A binder for this site on a NUDIX domain-containing protein from Bacillota faced a mixed chemical problem. One part of the surface was crowded with glutamates and aspartates, with arginines set among them, while the neighbouring N-terminal stretch offered methionine, isoleucine and tyrosine side chains. An 89-residue helical minibinder had to lie across both. All the structures and outcomes described here came from computational prediction, and none was measured in an experiment.

The target sequence was: MYMGYIMDLRKVVGHRTLLMPCAGAIIGDGKGNILLQLRKDDNTWATHGGSIEIDERVEDAMIREIKEEIGLRVLEYKLLNIYSGPDNHNIYPNGDEVSCIDIVYYCHRFEGEIVLQEDEVLDVQWFNKDNLPCNIGRNTRRWLDDYFDMLGII

The starting binder sequence was: GESPVEVVRRLAAEAPEDDPIGLFEALREAARAAEKAGDPSSEAKALLEEFKILRARMKRFKNIPREQAKELRRFRDGLQEAAERRARQ

Structure prediction before any mutation:
């Protein structure tokens, strides 16, 4: 229940680069409409997700994060892709560094009312390929491009 | 000695305004001590009040990496759940 894995590691390793497995999903209707969140930490529109906890199944991390961040219960999902490498290296303003491994699903069946985690999420809106916001996260844009390609929406 | 809540208050008073990690370490240690003592609900409510102060300070921190901020939030939620569980007994 109580988690502090990353904080515990930082206590020992300082700012050194950590490999960080993360799980998330693109939430959409299967017709090209997708739900994005506006992140409080950097004011960019992004998909939903976060780091995987110790001994947590990847799909369970994705489901948990979406419930925590925007209140939705994922009912069905499929793997889109796994992203890693130098483009997934992040340096935070406090000097911490991570090399993320992003396991990205897509989800077309979900339920519940949207309830924002106001400490982390400023807004949630539907978009489609033709009206993506200009302040979209670079990784989110890459994942959406793959998703639209998978759906055959060019 | 010091109770878990007294540890948190002391460390919160000593920590710089820009070190939320140190403050949450103190809260985690206090929560673990309360769990080992076998009555975490009596301390969880007091710890939640201290957490409200820390959360207000968190809103001022722009340098907390997203995933560490999520860990801090999950820790708060765990304390709240523990306090509510005991209230139902």

The starting design, the first incumbent, met the target mainly through its fourth helix and the loop before it. Binder Arg66, Lys70, Arg73, Arg74 and Arg76 paired with target carboxylates, while binder Glu67 hydrogen-bonded to target Ser51, and binder Glu71 to the backbone of target Tyr5, Ile6 and Met7.

The first mutant, binder Pro65 to Arg, was predicted to be strongly affinity-reducing. The proline had sat in the loop leading into helix 4, resting against target Tyr92, Asn94 and Asp96. With arginine, the binder could not be placed reliably on the target, so there were no new contacts to read. The nearby aspartate might seem to invite a positive charge, but a compact ring that restrains the backbone probably mattered more.

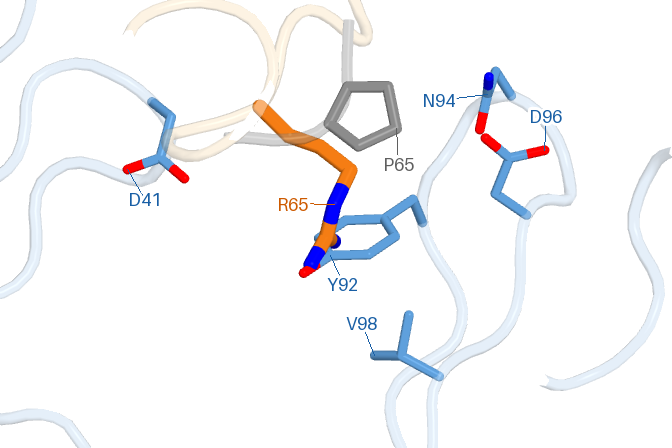
Binder Pro65 to Arg, overlaid on the earlier pose, with the old side chain gray, the new one orange, and target residues including Tyr92, Asn94 and Asp96 blue. In every panel, a dashed line is a polar contact in that particular model; the text counts only contacts that most of the models share.

With Pro65 to Leu engineered into the binder, the target was expected to find it a much looser partner. Leucine was nonpolar like the proline that had lain against target Tyr92, yet it too gave no dependable complex. Arginine's charge was therefore unlikely to have been the whole difficulty.

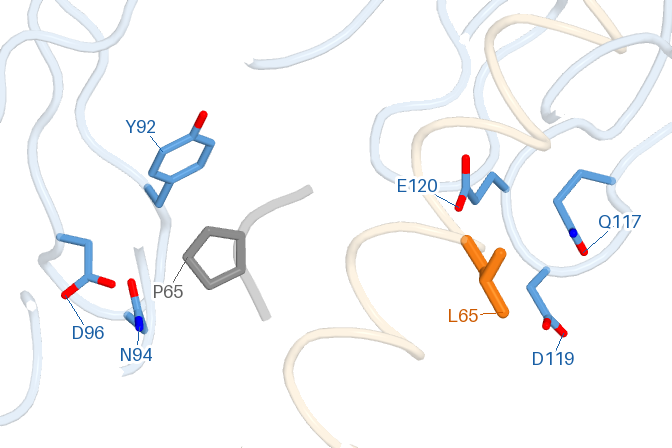
Binder Pro65 to Leu, overlaid on the earlier pose, with target residues including Tyr92, Asn94 and Asp96.

Modelling binder Gln68 to Ala suggested poorer binding to the target. From helix 4, the glutamine had touched target Ile6 and Met7 while hydrogen-bonding to Asp96, linking a nonpolar patch with a polar one. Alanine has neither the reach nor the amide for that job, a plausible reason for the loss, although the mutant's placement was uncertain.

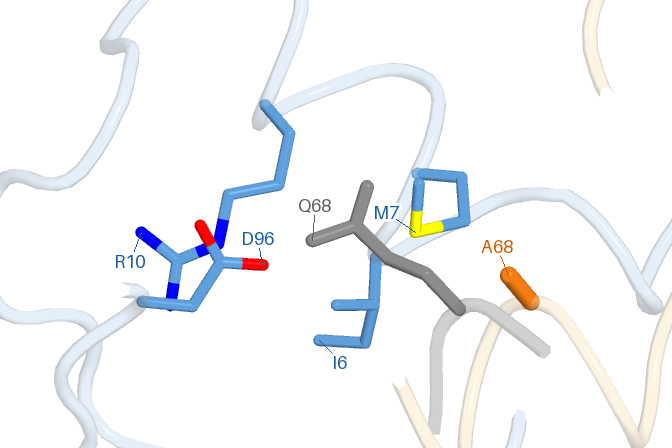
Binder Gln68 to Ala, with target Ile6, Met7, Arg10 and Asp96.

For the binder's Pro65 to Ile mutant, the predicted strength of binding shrank sharply. No trustworthy arrangement replaced the proline's fit against target Tyr92, Asn94 and Asp96. Branching closer to the backbone than leucine does was no remedy, and the starting design remained the incumbent.

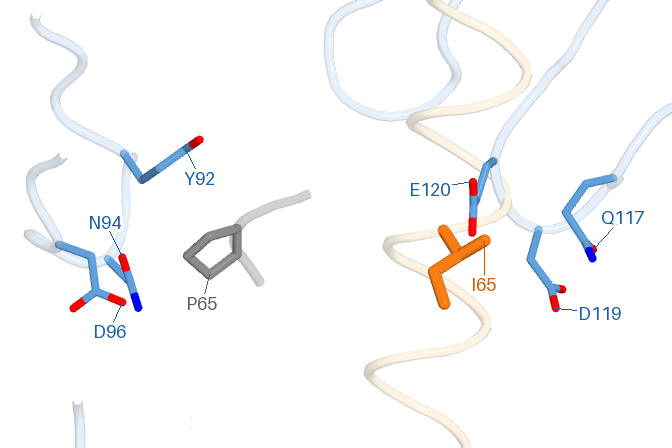
Binder Pro65 to Ile, overlaid on the earlier pose, with target residues including Tyr92, Asn94 and Asp96.

When Phe51 to Tyr and Leu79 to Phe were introduced into the binder together, the prediction was much tighter binding, and this mutant became the incumbent. Neither position 51 in helix 3 nor position 79 in helix 4 held a consistent contact with the target, before or after, and binder Gln68 lost its packing against target Ile6. The contacts did not explain the gain. A change in how the binder's own helices sat together was possible, but neither substitution could be credited alone.

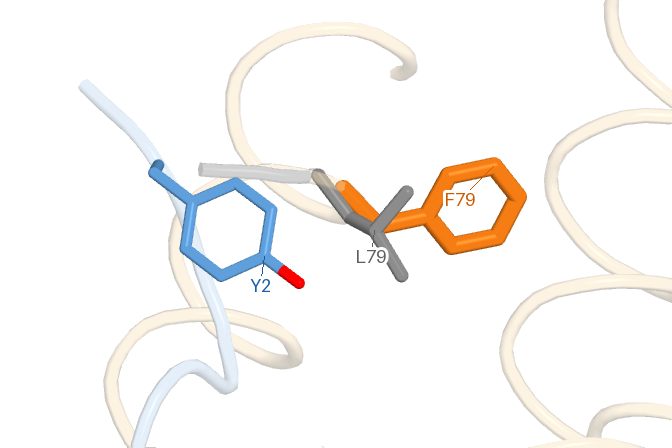
Binder Leu79 to Phe, with target Tyr2.

Binder Arg74 to Ile was evaluated next, and the result was computed to bind far more loosely than the incumbent. The arginine had extended from helix 4 to form salt bridges with target Glu53, Glu65 and Glu68, despite the proximity of target Arg64. A short hydrocarbon could offer that acidic cluster no counter-charge, which was probably why no convincing binding mode emerged.

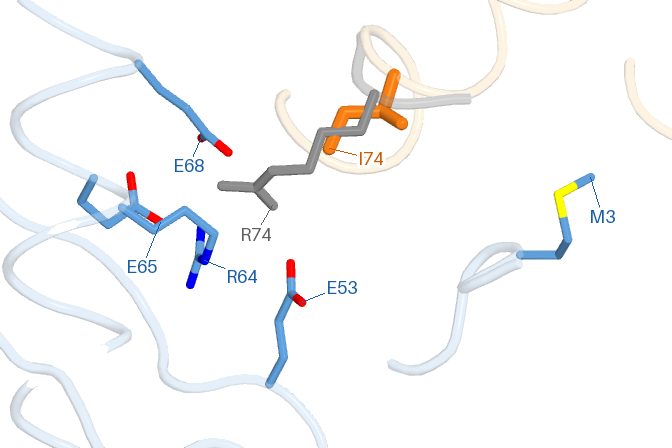
Binder Arg74 to Ile, with target Met3, Glu53, Arg64, Glu65 and Glu68.

The prediction marked binder Arg66 to Ser as strongly affinity-reducing. At the start of helix 4, the incumbent's arginine had lain along target Arg39 and paired with target Asp41 and Glu69. Serine removed the close approach of like charges, but also the length and charge needed for those salt bridges, and the complex became ill-defined. The attractions had apparently outweighed the repulsion.

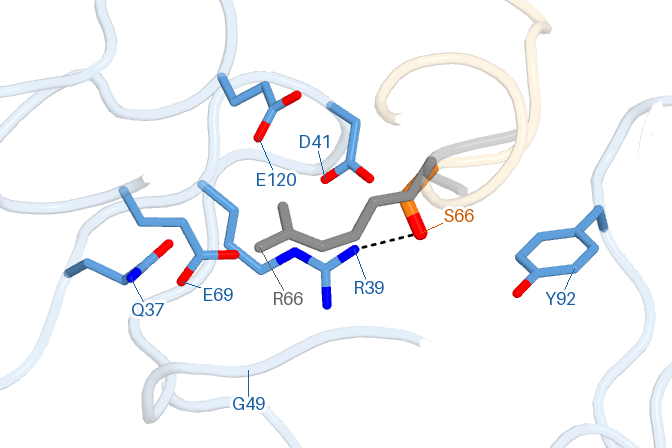
Binder Arg66 to Ser, with target residues including Arg39, Asp41 and Glu69.

With Glu50 to Met built into the binder, the target was predicted to find it a tighter partner, and the substitution was carried forward. Neither side chain at this helix 3 position engaged the target persistently. New contacts appeared elsewhere: binder Glu71 and Arg74 met target Tyr2, and binder Phe75 met target Met1. The benefit thus seemed indirect, perhaps from a closer fit between helix 4 and the target's N-terminus.

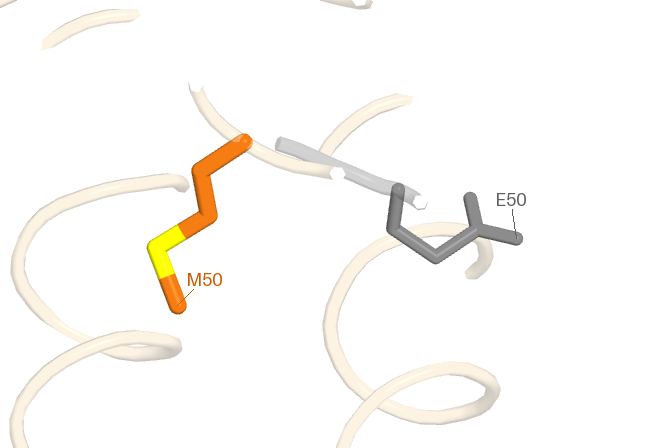
Binder Glu50 to Met, with the old binder overlaid on the new pose and no target residue near enough to draw.

Modelling binder Arg74 to Lys together with Arg76 to Gln suggested much poorer binding. Lysine kept the salt bridges to target Glu53 and Glu68 but not Glu65, and glutamine gave up the pairing of position 76 with target Asp119. Binder Arg73 also lost its hold on target Glu68 and Gln117, while binder Arg66 traded a hydrogen bond to the backbone of target Gly49 for contacts with Gln37 and Asp41. A thinner charge network along helix 4 was the likely cause, though the blame could not be divided between the substitutions.

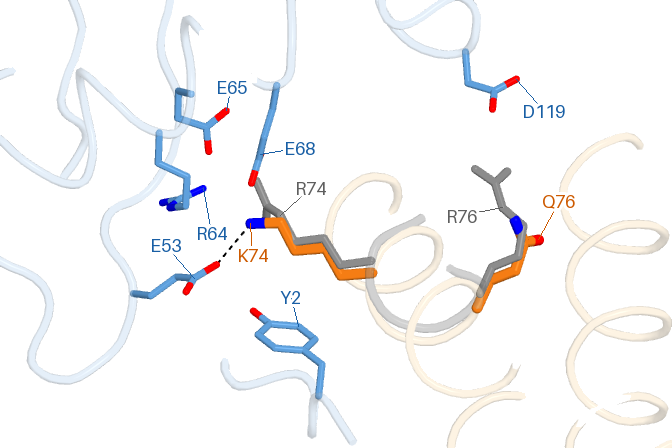
Binder Arg74 to Lys and Arg76 to Gln, with target residues including Glu53, Glu65, Glu68 and Asp119.

For the binder carrying Arg73 to Tyr and Arg76 to Gln, the computed strength of binding shrank. Arg73 had formed salt bridges from helix 4 to target Glu68 and Glu120, whereas tyrosine simply leaned against Asp119 and Glu120. Gln76 only grazed target Asp119, the arginine's former partner, and some packing against target Tyr2 and Lys11 disappeared elsewhere. Neutral contact appeared to be a poor exchange for charge pairing on this acidic loop.

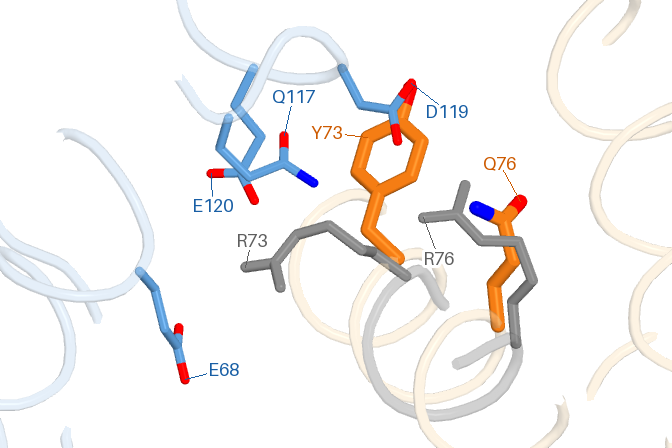
Binder Arg73 to Tyr and Arg76 to Gln, with target Glu68, Gln117, Asp119 and Glu120.

Introducing Glu25 to Met and Phe79 to Leu into the binder gave tighter predicted binding and a new incumbent. In helix 2, Glu25 had paired with target Lys11 at the price of lying close to the like charge of target Asp8. Methionine packed against both, plausibly relieving that repulsion. Position 79, back to its original leucine, now touched target Tyr2 instead of Met1, while binder Glu71 parted from Tyr2 and binder Phe75 from Met1. Either substitution could have supplied the gain, but Phe79 was evidently dispensable in this background.

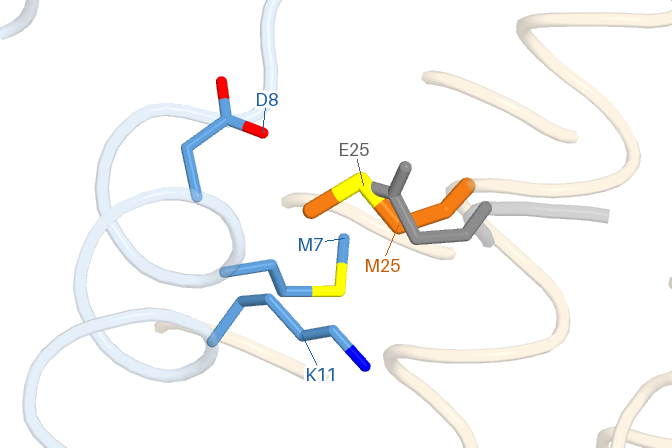
Binder Glu25 to Met, with target Met7, Asp8 and Lys11.

The pairing of binder Ile21 to Tyr with Gln68 to Leu was then evaluated, and the mutant was predicted to bind far more loosely than the incumbent. Ile21, in helix 2, had nestled against target Met7, Arg10 and Lys11. Tyrosine let go of Lys11 and hydrogen-bonded to target Asp96, while Leu68 kept contact with Met7 but lost the glutamine's bond to that same aspartate. Supplying a donor from another helix seemingly did not compensate, though the tyrosine's bulk may have carried its own cost.

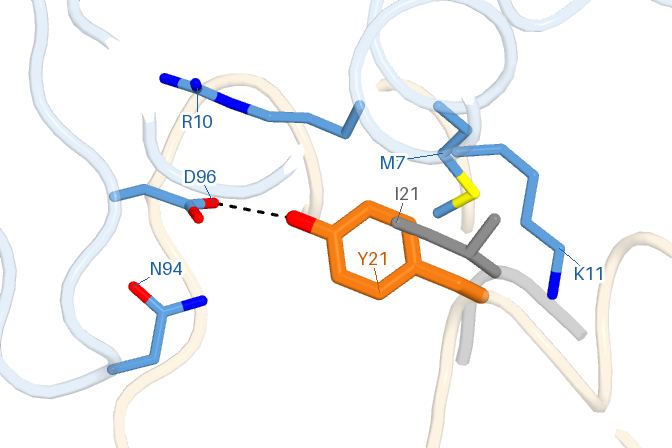
Binder Ile21 to Tyr, with target Met7, Arg10, Lys11, Asn94 and Asp96.

Binder Gln68 to Ala combined with Arg73 to Leu was computed to be affinity-reducing. Alanine lost the hydrogen bond to target Asp96 and scarcely reached Met7. Leucine lay against target Asp119 and Glu120 without the arginine's salt bridges, and binder Glu67 switched its hydrogen bonding from target Ser51 to Tyr92. The result agreed with the earlier cost of Ala68 alone, so it could not establish how much the leucine contributed.

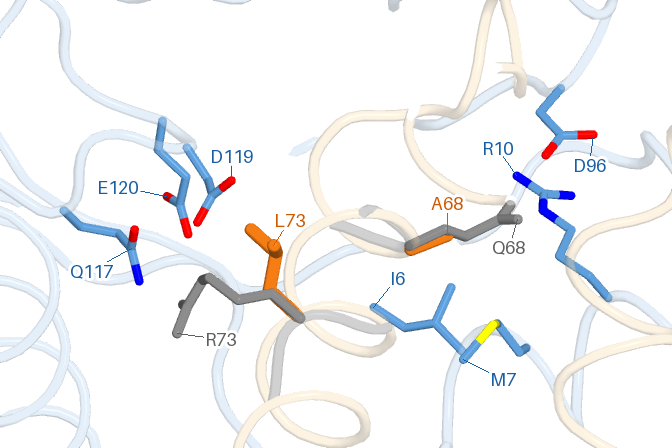
Binder Arg73 to Leu and Gln68 to Ala, with target residues including Met7, Asp96, Asp119 and Glu120.

With Pro65 to Tyr engineered into the binder, the target was expected to find it a far looser partner. An aromatic ring might in principle have stacked on target Tyr92, where the proline had rested, but the mutant found no well-defined position on the target. Charged, aliphatic and aromatic replacements had now fared alike, pointing to proline's small size or backbone geometry.

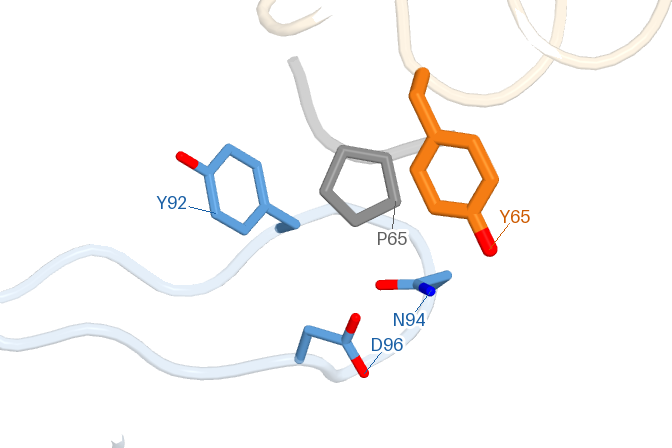
Binder Pro65 to Tyr, overlaid on the earlier pose, with target Tyr92, Asn94 and Asp96.

Modelling binder Leu79 to Lys suggested essentially unchanged binding, and the incumbent stayed. Leucine had touched target Tyr2, whereas lysine made no lasting contact, and binder Phe75 came away from Tyr2 as well. Losing this packing at so little cost implied that it was peripheral.

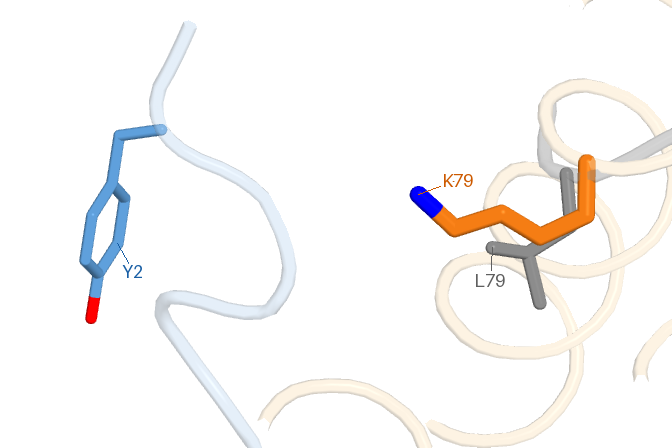
Binder Leu79 to Lys, with target Tyr2.

The best design overall carried Glu25 to Met, Glu50 to Met and Phe51 to Tyr, with position 79 restored to leucine. It was predicted to bind far better than the starting design, through a confidently modelled interface.

Its sequence was: GESPVEVVRRLAAEAPEDDPIGLFMALREAARAAEKAGDPSSEAKALLEMYKILRARMKRFKNIPREQAKELRRFRDGLQEAAERRARQ

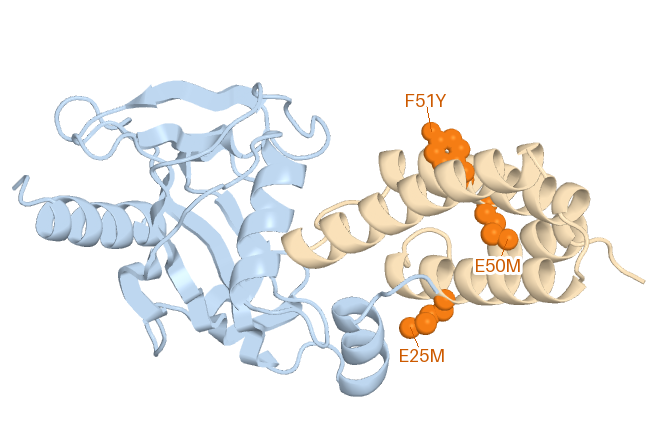
The whole final complex, with the target pale blue, the binder pale orange, and the side chains that differ from the start as orange spheres.

The predictions favored, above all, a binder that kept Pro65 against target Tyr92, Asn94 and Asp96 and presented long, positive side chains along helix 4. The clearest cases were binder Arg66, reaching target Glu69, and binder Arg74, among target Glu53, Glu65 and Glu68. Support for binder Arg73 and Arg76, near target Glu120 and Asp119, came only from paired substitutions. At binder position 68, the preference was for glutamine, able both to touch target Met7 and to hydrogen-bond to Asp96. Binder Glu67, Lys70 and Glu71 were well engaged but never varied.

Around that core, the favored design set nonpolar Ile21, Phe24 and Met25 against the target's N-terminal helix and carried Met50 and Tyr51 away from direct contact, although among the retained changes only Met50 was tested alone. Binder position 79 accepted leucine or lysine about equally. What the predictions discouraged was replacing the loop proline, removing the amide at position 68, or trading the arginines that faced the target's carboxylates for neutral side chains.